# Mutating a minibinder against a DUF4410 domain-containing protein

A phenylalanine on a helix, with alanine, threonine and proline nearby, marks the site considered here on a DUF4410 domain-containing protein from a Planctomycetota bacterium. The rest of the site includes a second helix and several loops rich in charged side chains.

Target sequence: MKRVSFLLASLAIFLSACQTGSPERARVDRTEVTPGLSEIELIDIAVLAPEVATPSDVVLSTKIRATARRVLLDAKRYSVPQDAFIDTAIAEHPGATDPGRVASVTGADAALVIKLSQWDTGELIGKGRIYAGGEAVLHGKDGGVLWKRVFQDWPRIAAANVTPSNRGEVTNEMLNLTIREILDKLPAKARR

Starting minibinder, 63 residues: MRFRMDDDDFEVFLRQLIRIPEEFVFLYLKAKPKDPKKVFEDFLAALADAAYYFYKRYFRPRR

The two are predicted to dock like this:
């Protein structure tokens, strides 16, 4: 009787654990920092047009860039050239396609490139969840990587119930928070 | 007590005050803007944003 009761209780616990809902994906999140970055004098960072999975999604790209600019200016204390100036300067130097060259032709000390290759909204309505993936890379003028963050299958959870009527607003808020969190580990401008 | 801006903040502030007008001159003269009124409005907004950030940081109470 005692052994049978214990085994049934153990089996019930085991079966409950095996009946978990939809599995979350295995998250990737990795950051690389060049040694001595804190000793490099960076004042100006050019934010390039972000790369998104659907290149024609100019609205998404524009929102990512605007949020990144705000983080660099307000939280990280860098100076950031205007987006229109950067894009016009690139257009006037057609061979300057790599980020280090873009930093040089815009007069910036570094260039930030954000790639959001994964913005999976398939579970947004049903589970309030978006999966984010991509990378953010800070390039020096020589093209070298100063700071890099790579992430994949990063679950972003909506703060409120998602309905068709509020989907757009909730998605925008989740995007802004995601970009802020991606850049959270970017070192602020060095103090002397 | 004398007012003094952090040297690092002052450097960023001056860099913005120099860069924003230079960018405006480039955009207005070189880019052949479709909407020059918008280019000018964006210039004024950029100056205002820079000024307000440092005003808020040094002259508004933190709460």
């Amino acid at each position: 009787m005692k052994r049978v009761s214990f085994l049934l209780a153990s089996l019930a616990i085991f079966l409950s654990a095996c009946q978990t809902g939809s599995p979350e994906r295995a998250r990737v999140d990795r950051t690389e920092v060049t040694p001595g970055l804190s000793e490099i004098e960076l004042i100006d960072i050019a934010v390039l047009a972000p790369e998104v999975a659907t290149p024609s999604d100019v609205v998404l790209s524009t929102k990512i860039r605007a949020t990144a600019r705000r983080v660099l200016l307000d939280a990280k204390r860098y100076s950031v050239p205007q987006d229109a100036f950067i894009d016009t300067a690139i257009a006037e130097h057609p061979g300057a396609t790599d980020p280090g060259r873009v930093a040089s032709v815009t007069g910036a000390d570094a260039a930030l490139v954000i790639k959001l290759s994964q913005w999976d909204t398939g579970e947004l309505i049903g589970k309030g969840r978006i999966y984010a993936g991509g990378e953010a890379v800070l390039h020096g003028k020589d093209g070298g990587v100063l700071w890099k963050r790579v992430f994949q299958d990063w679950p972003r959870i909506a703060a409120a119930n998602v309905t068709p009527s509020n989907r757009g607003e909730v998605t925008n808020e989740m995007l802004n928070l995601t970009i802020r969190e991606i850049l959270d580990k970017l070192p602020a401008k060095a103090r002397r | 007590m004398r007012f003094r801006m952090d040297d690092d903040d002052f450097e960023v502030f001056l860099r913005q005050l120099i860069r924003i007008p230079e960018e405006f001159v480039f955009l207005y003269l070189k880019a052949k803007p479709k909407d020059p009124k918008k280019v000018f409005e964006d210039f004024l907004a950029a100056l205002a944003d820079a000024a307000y950030y440092f005003y808020k940081r040094y002259f508004r109470p933190r709460r």

The binder's first helix runs from the target's basic R77, K189 and R191, past its acidic D44, to that phenylalanine, F85. The binder's second helix lies near target D74. All structures and outcomes below come from computation, and none is measured experimentally. Each variant is compared with the template, the best design so far, which is initially the starting minibinder.

1. E23L puts leucine in place of a first-helix glutamate that rests against target P81, Q82 and F85 and hydrogen-bonds to the backbone and side chain of Q82. Predicted affinity falls. The variant has no reliable placement on the target, plausibly because leucine cannot accept those hydrogen bonds.

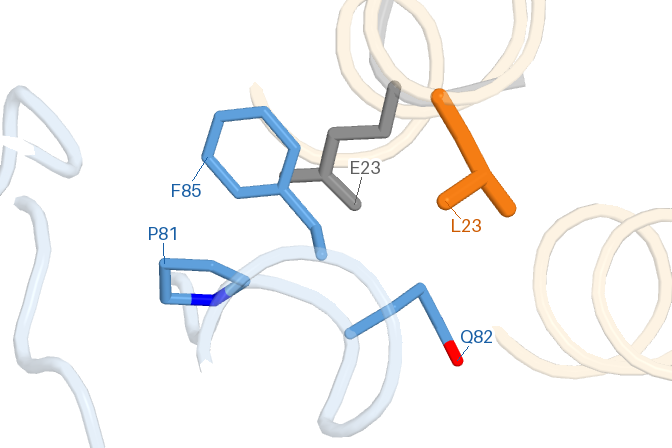
E23L, with the old side chain in gray, the new one in orange, and target P81, Q82 and F85 in blue. In every panel, a dashed line is a polar contact in that particular model; a bond that most other predictions lack is treated as absent in the text.

2. K30E reverses the charge of a first-helix lysine that has no lasting contact with the target. The mutation is predicted to be tolerated, with no real change in rank. Glutamate finds no regular partner either, which may explain the indifference, and the template keeps K30.

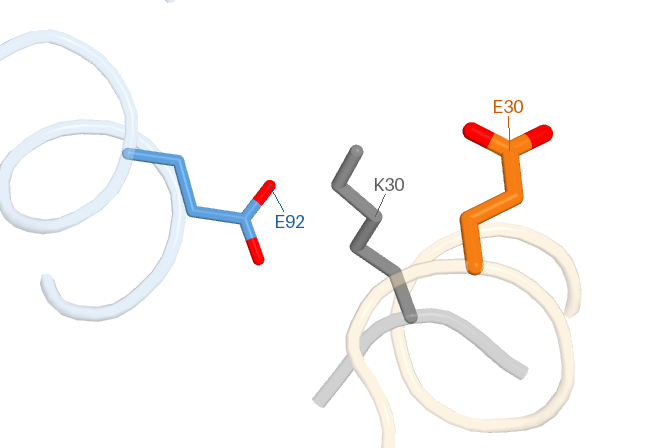
K30E beside target E92.

3. E23P exchanges the glutamate next to target P81, Q82 and F85 for proline. The result is a large predicted loss, and no dependable complex emerges. Proline lacks the carboxylate and has no backbone amide hydrogen, so it probably both removes the bonds to Q82 and disturbs the binder's helix.

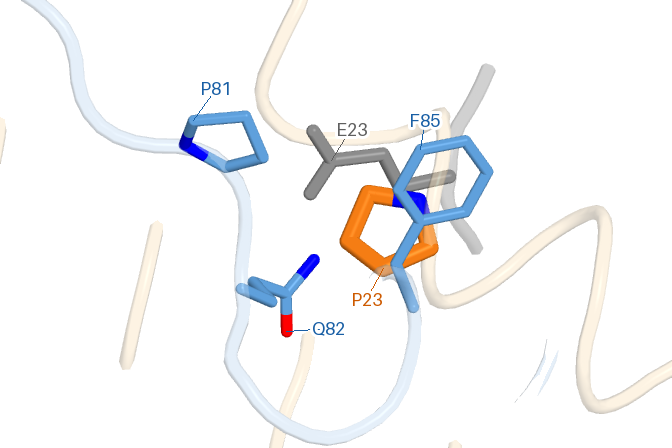
E23P overlaid on the template's pose, with target P81, Q82 and F85.

4. E23K places a positive charge where the binder's glutamate hydrogen-bonds to target Q82. This variant ranks far lower, and its position on the target is uncertain. Lysine's amine donates hydrogen bonds, making it a likely mismatch for a spot that accommodates an acceptor.

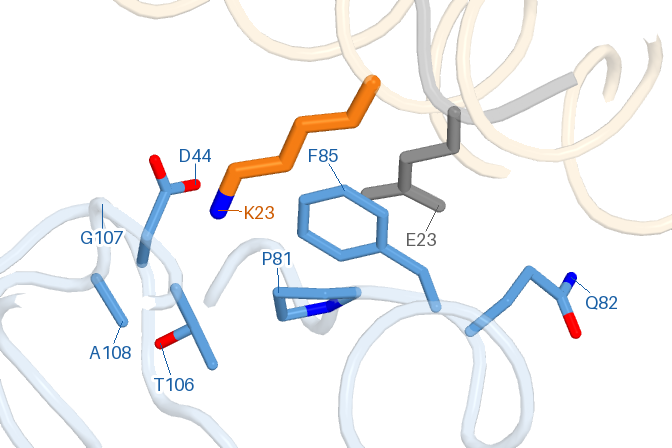
E23K among target D44, P81, Q82, F85 and T106.

5. E23G removes the side chain that meets target P81, Q82 and F85. The modelled interaction gets weaker, with no well-defined binding arrangement. Glycine supplies neither the packing nor the carboxylate, and its flexibility may also loosen the helix.

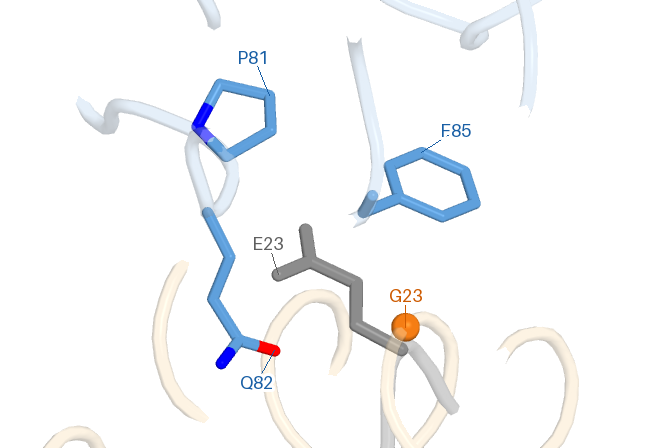
E23G with target P81, Q82 and F85.

6. L27I moves the branch point of a first-helix side chain that touches target A84, F85 and T88. The mutation is predicted to be advantageous and enters the template. Isoleucine keeps A84 and F85 but leaves T88. Elsewhere, binder F24 comes to rest on target Q82, while binder R19 and F26 lose their packing against target P81 and E92, respectively. The new shape may seat the helix more comfortably, although the contacts alone do not explain the gain.

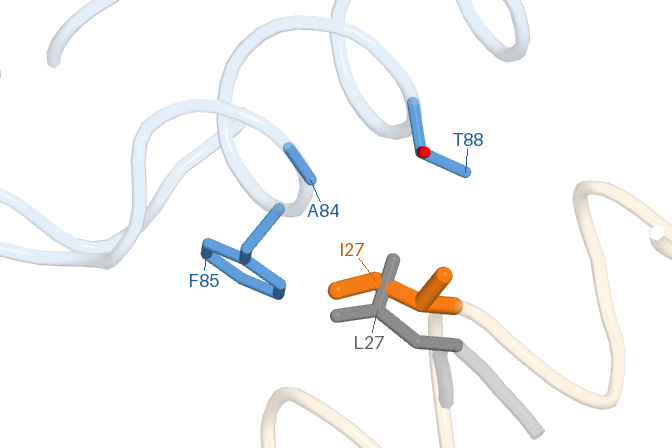
L27I against target A84, F85 and T88.

7. A46N introduces an amide on the second helix, where alanine only grazes target Q82. The variant ranks lower. Asparagine hydrogen-bonds to Q82, and binder Q16 and R19 gain contacts along target residues 79 to 81. However, binder R19 loses its bond to the target T106 backbone, binder F24 leaves Q82, and binder D49 loses its salt bridge to target R70. The rearrangement seems to cost more than the new bonds return.

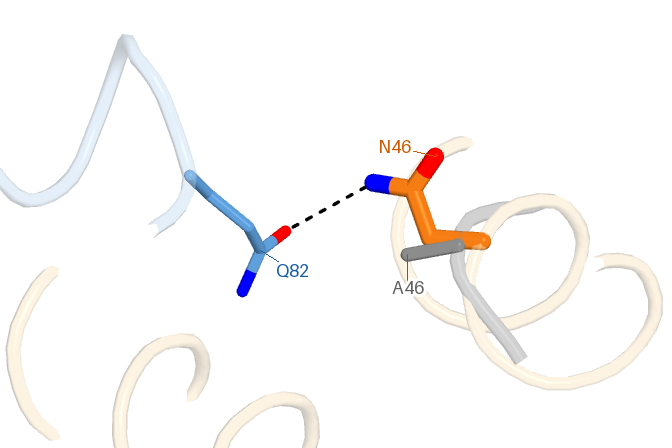
A46N next to target Q82.

8. E23D shortens the glutamate that, in the current template, lies against target P81 and F85 and bonds to the Q82 backbone. This brings a predicted loss. Aspartate retains the backbone bond and touches Q82 and F85. Despite some new contacts nearby, the salt bridges from binder D9 to target R77 and from binder R15 and R19 to target D44 disappear. The shorter side chain may hold its bond only by shifting the helix.

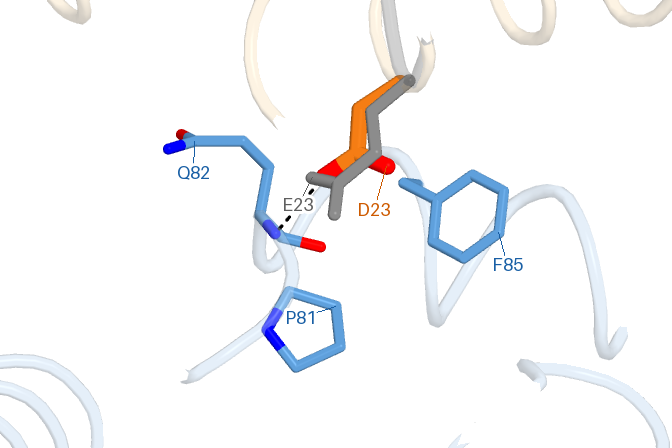
E23D beside target P81, Q82 and F85.

9. E23M substitutes a flexible, uncharged side chain for the glutamate at target P81, Q82 and F85. Predicted affinity falls sharply, and the binder cannot be placed with confidence. Methionine has comparable reach, which suggests that length without the carboxylate is insufficient.

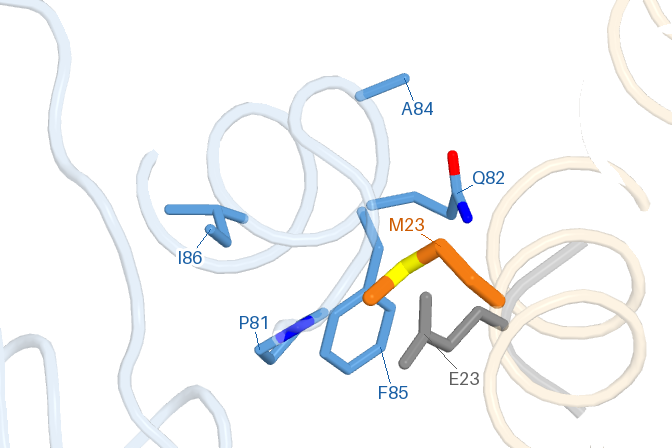
E23M superimposed on the template's pose, with target P81, Q82, A84 and F85.

10. R19A truncates a first-helix arginine that forms a salt bridge with target D44 and a hydrogen bond with the target T106 backbone. The mutation is predicted to be severely damaging and leaves the bound arrangement unresolved. Alanine can make neither interaction, so the arginine probably serves as an anchor across these two loops.

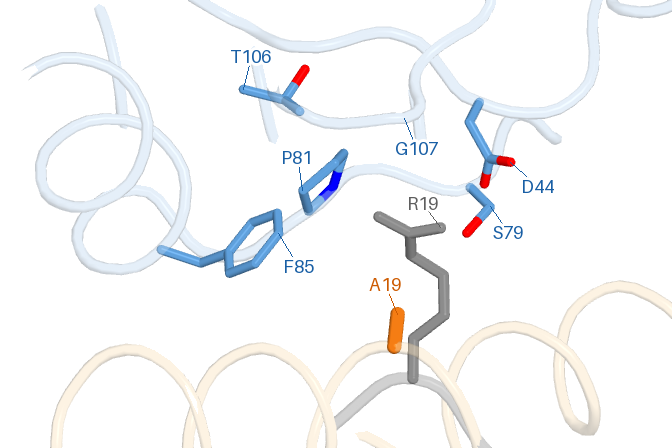
R19A overlaid on the template's pose, with target D44, S79, T106 and G107.

11. F26L replaces a first-helix aromatic ring that lies across target F85, T88 and A89. The modelled interaction gets much weaker, and no trustworthy pose results. Leucine is still hydrophobic, but it is presumably too small, or unsuitably shaped, to cover this face of the target helix.

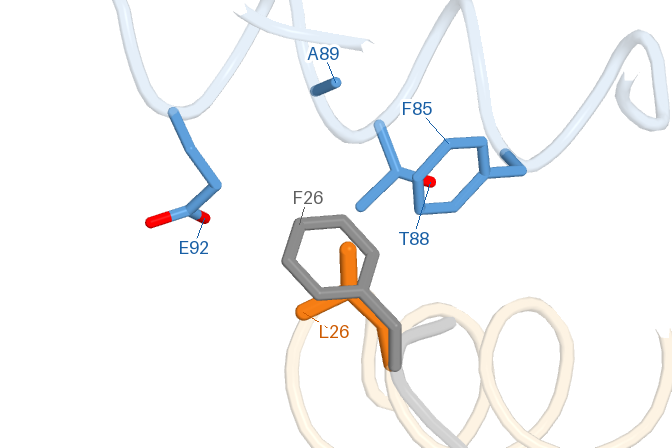
F26L with target F85, T88, A89 and E92.

12. F26M puts methionine in place of the same ring, over target F85, T88 and A89. The predicted loss is large. Methionine touches only F85. Taken with the leucine variant, this suggests that the position needs the broad surface of a ring as well as hydrophobicity.

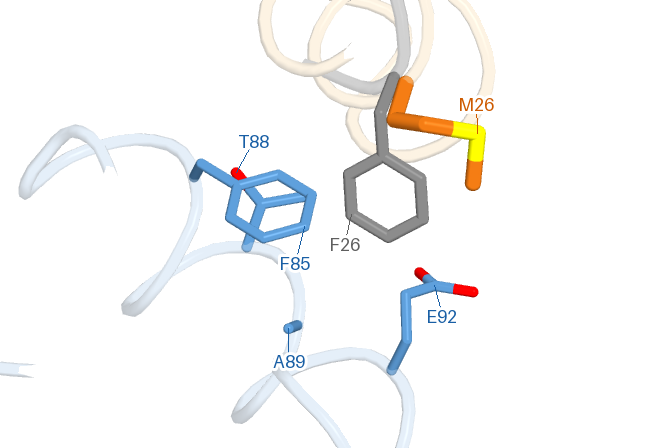
F26M with target F85, T88, A89 and E92.

13. E23I sets a beta-branched hydrocarbon where glutamate contacts target P81, F85 and the Q82 backbone. The variant ranks far below the template and has no convincing placement. As with the other nonpolar replacements, the missing hydrogen-bond acceptor is a likely cause.

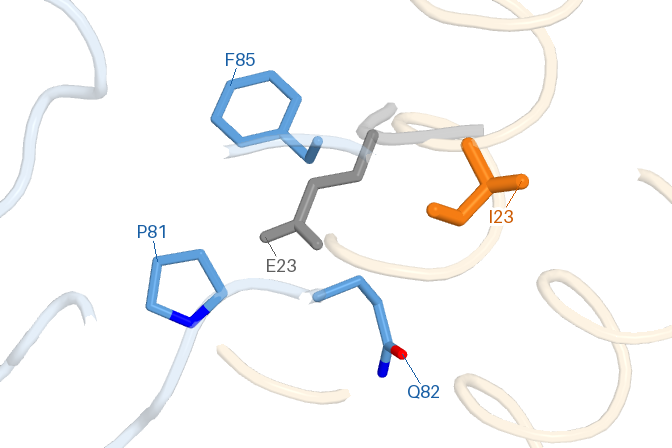
E23I beside target P81, Q82 and F85.

14. A46Q gives a longer amide to the position where alanine brushes target Q82. Predicted affinity falls. Glutamine both touches and hydrogen-bonds to Q82, but binder F24 loses that residue, and binder R19 trades target T106 for S79 and P81. Asparagine produces the same shifts, so added bulk here probably displaces more useful contacts.

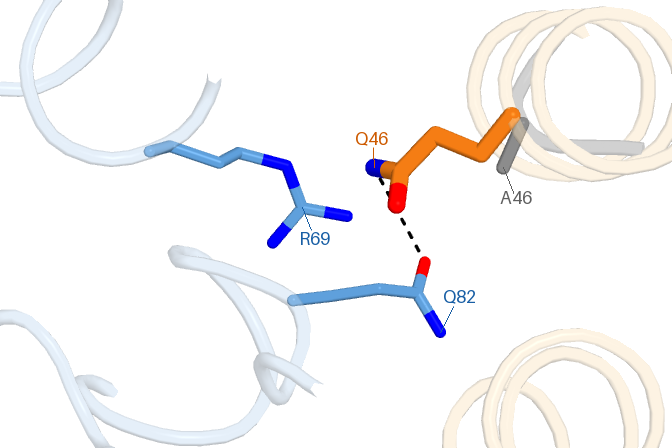
A46Q near target R69 and Q82.

15. Y53F removes the hydroxyl from a second-helix tyrosine that leans on target R70 and D74. Predicted affinity is essentially unchanged, and the template retains tyrosine. Phenylalanine sits against target L73 and D74, while binder D8 loses its packing with target R191. The hydroxyl appears to contribute little.

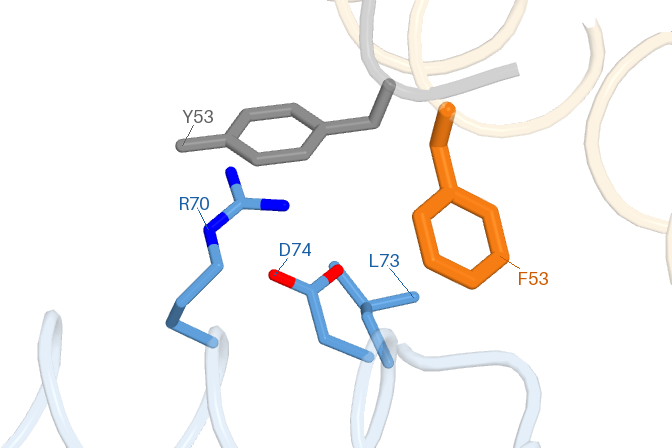
Y53F with target R70, L73 and D74.

16. F24Y adds a hydroxyl to the first-helix ring that rests on target Q82. The variant ranks about level with the template and is not carried forward. Tyrosine keeps the contact, and binder Q16 gains a bond to the target V80 backbone. Either ring seems to serve.

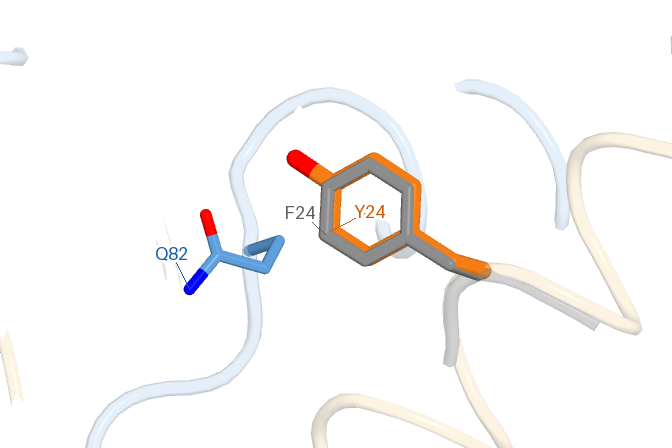
F24Y next to target Q82.

17. D49E lengthens a second-helix aspartate that forms a salt bridge with target R70. The result is a large predicted gain, and the variant becomes the template. Glutamate pairs with target R69 instead and lies against L73. Binder K56 gains a salt bridge to target D74, and binder R57 and R19 gain hydrogen bonds to the backbones of target L73 and G107, respectively. The extra methylene probably allows a charge pairing that seats both helices better.

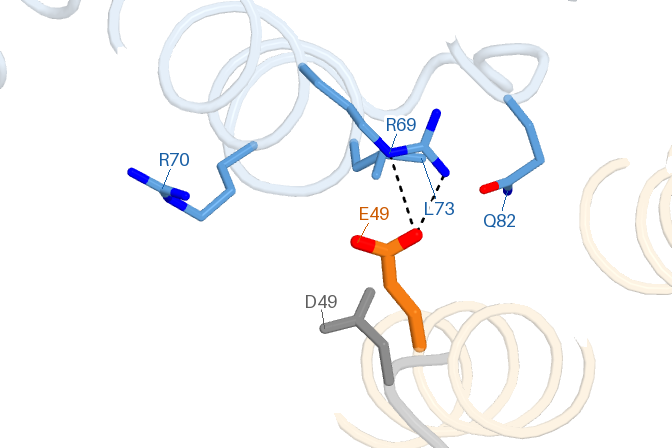
D49E among target R69, R70, L73 and Q82.

18. R57M removes the charge of a second-helix arginine that bonds to the backbone of target L73 and D74 and lies alongside target R77. The modelled interaction gets weaker, so R57 stays. Methionine keeps only the R77 contact, and binder R60 now approaches the similarly charged target R191. The backbone bonds apparently outweigh any repulsion between R57 and R77.

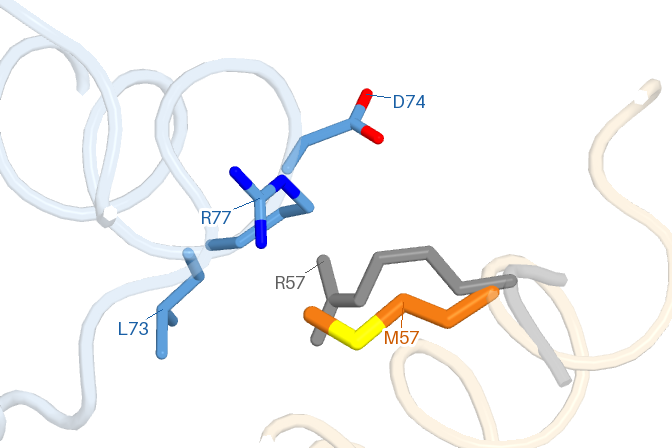
R57M beside target L73, D74 and R77.

The best design overall carries L27I and D49E. It ranks far higher than the starting minibinder, and its interface is predicted with confidence.

Final sequence: MRFRMDDDDFEVFLRQLIRIPEEFVFIYLKAKPKDPKKVFEDFLAALAEAAYYFYKRYFRPRR

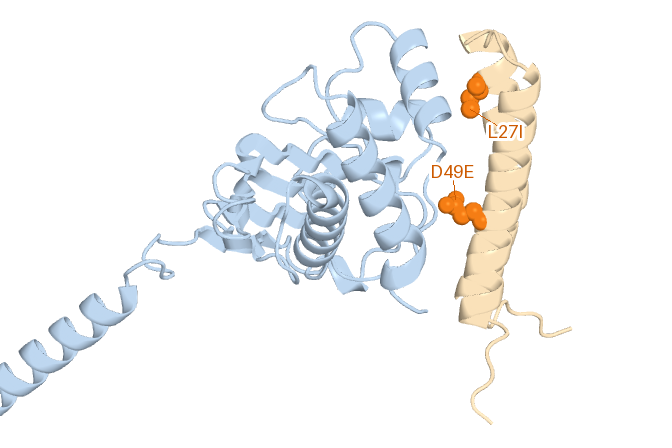
The final complex, with the target in pale blue, the binder in pale orange, and the side chains of L27I and D49E as orange spheres.

The predictions favor a binder that covers the target's F85 patch with closely fitted nonpolar side chains: phenylalanine at binder position 26, and isoleucine over leucine at 27. They also favor long charged side chains at four positions. Binder E23 meets the target Q82 backbone, binder R19 spans target D44 and the T106–G107 backbone, binder E49 reaches target R69, and binder R57 bonds to the backbone of target L73 and D74. Phenylalanine and tyrosine are both tolerated at binder positions 24 and 53, as is either charge at 30, at least in the templates tested.

The predictions disfavor shortening, neutralizing or reversing the binder's acid at 23, replacing the ring at 26 with an aliphatic chain, and removing the arginines at 19 or 57. Binder position 46 is best kept small, since the hydrogen bond an amide gains there comes with losses elsewhere in the modelled interface.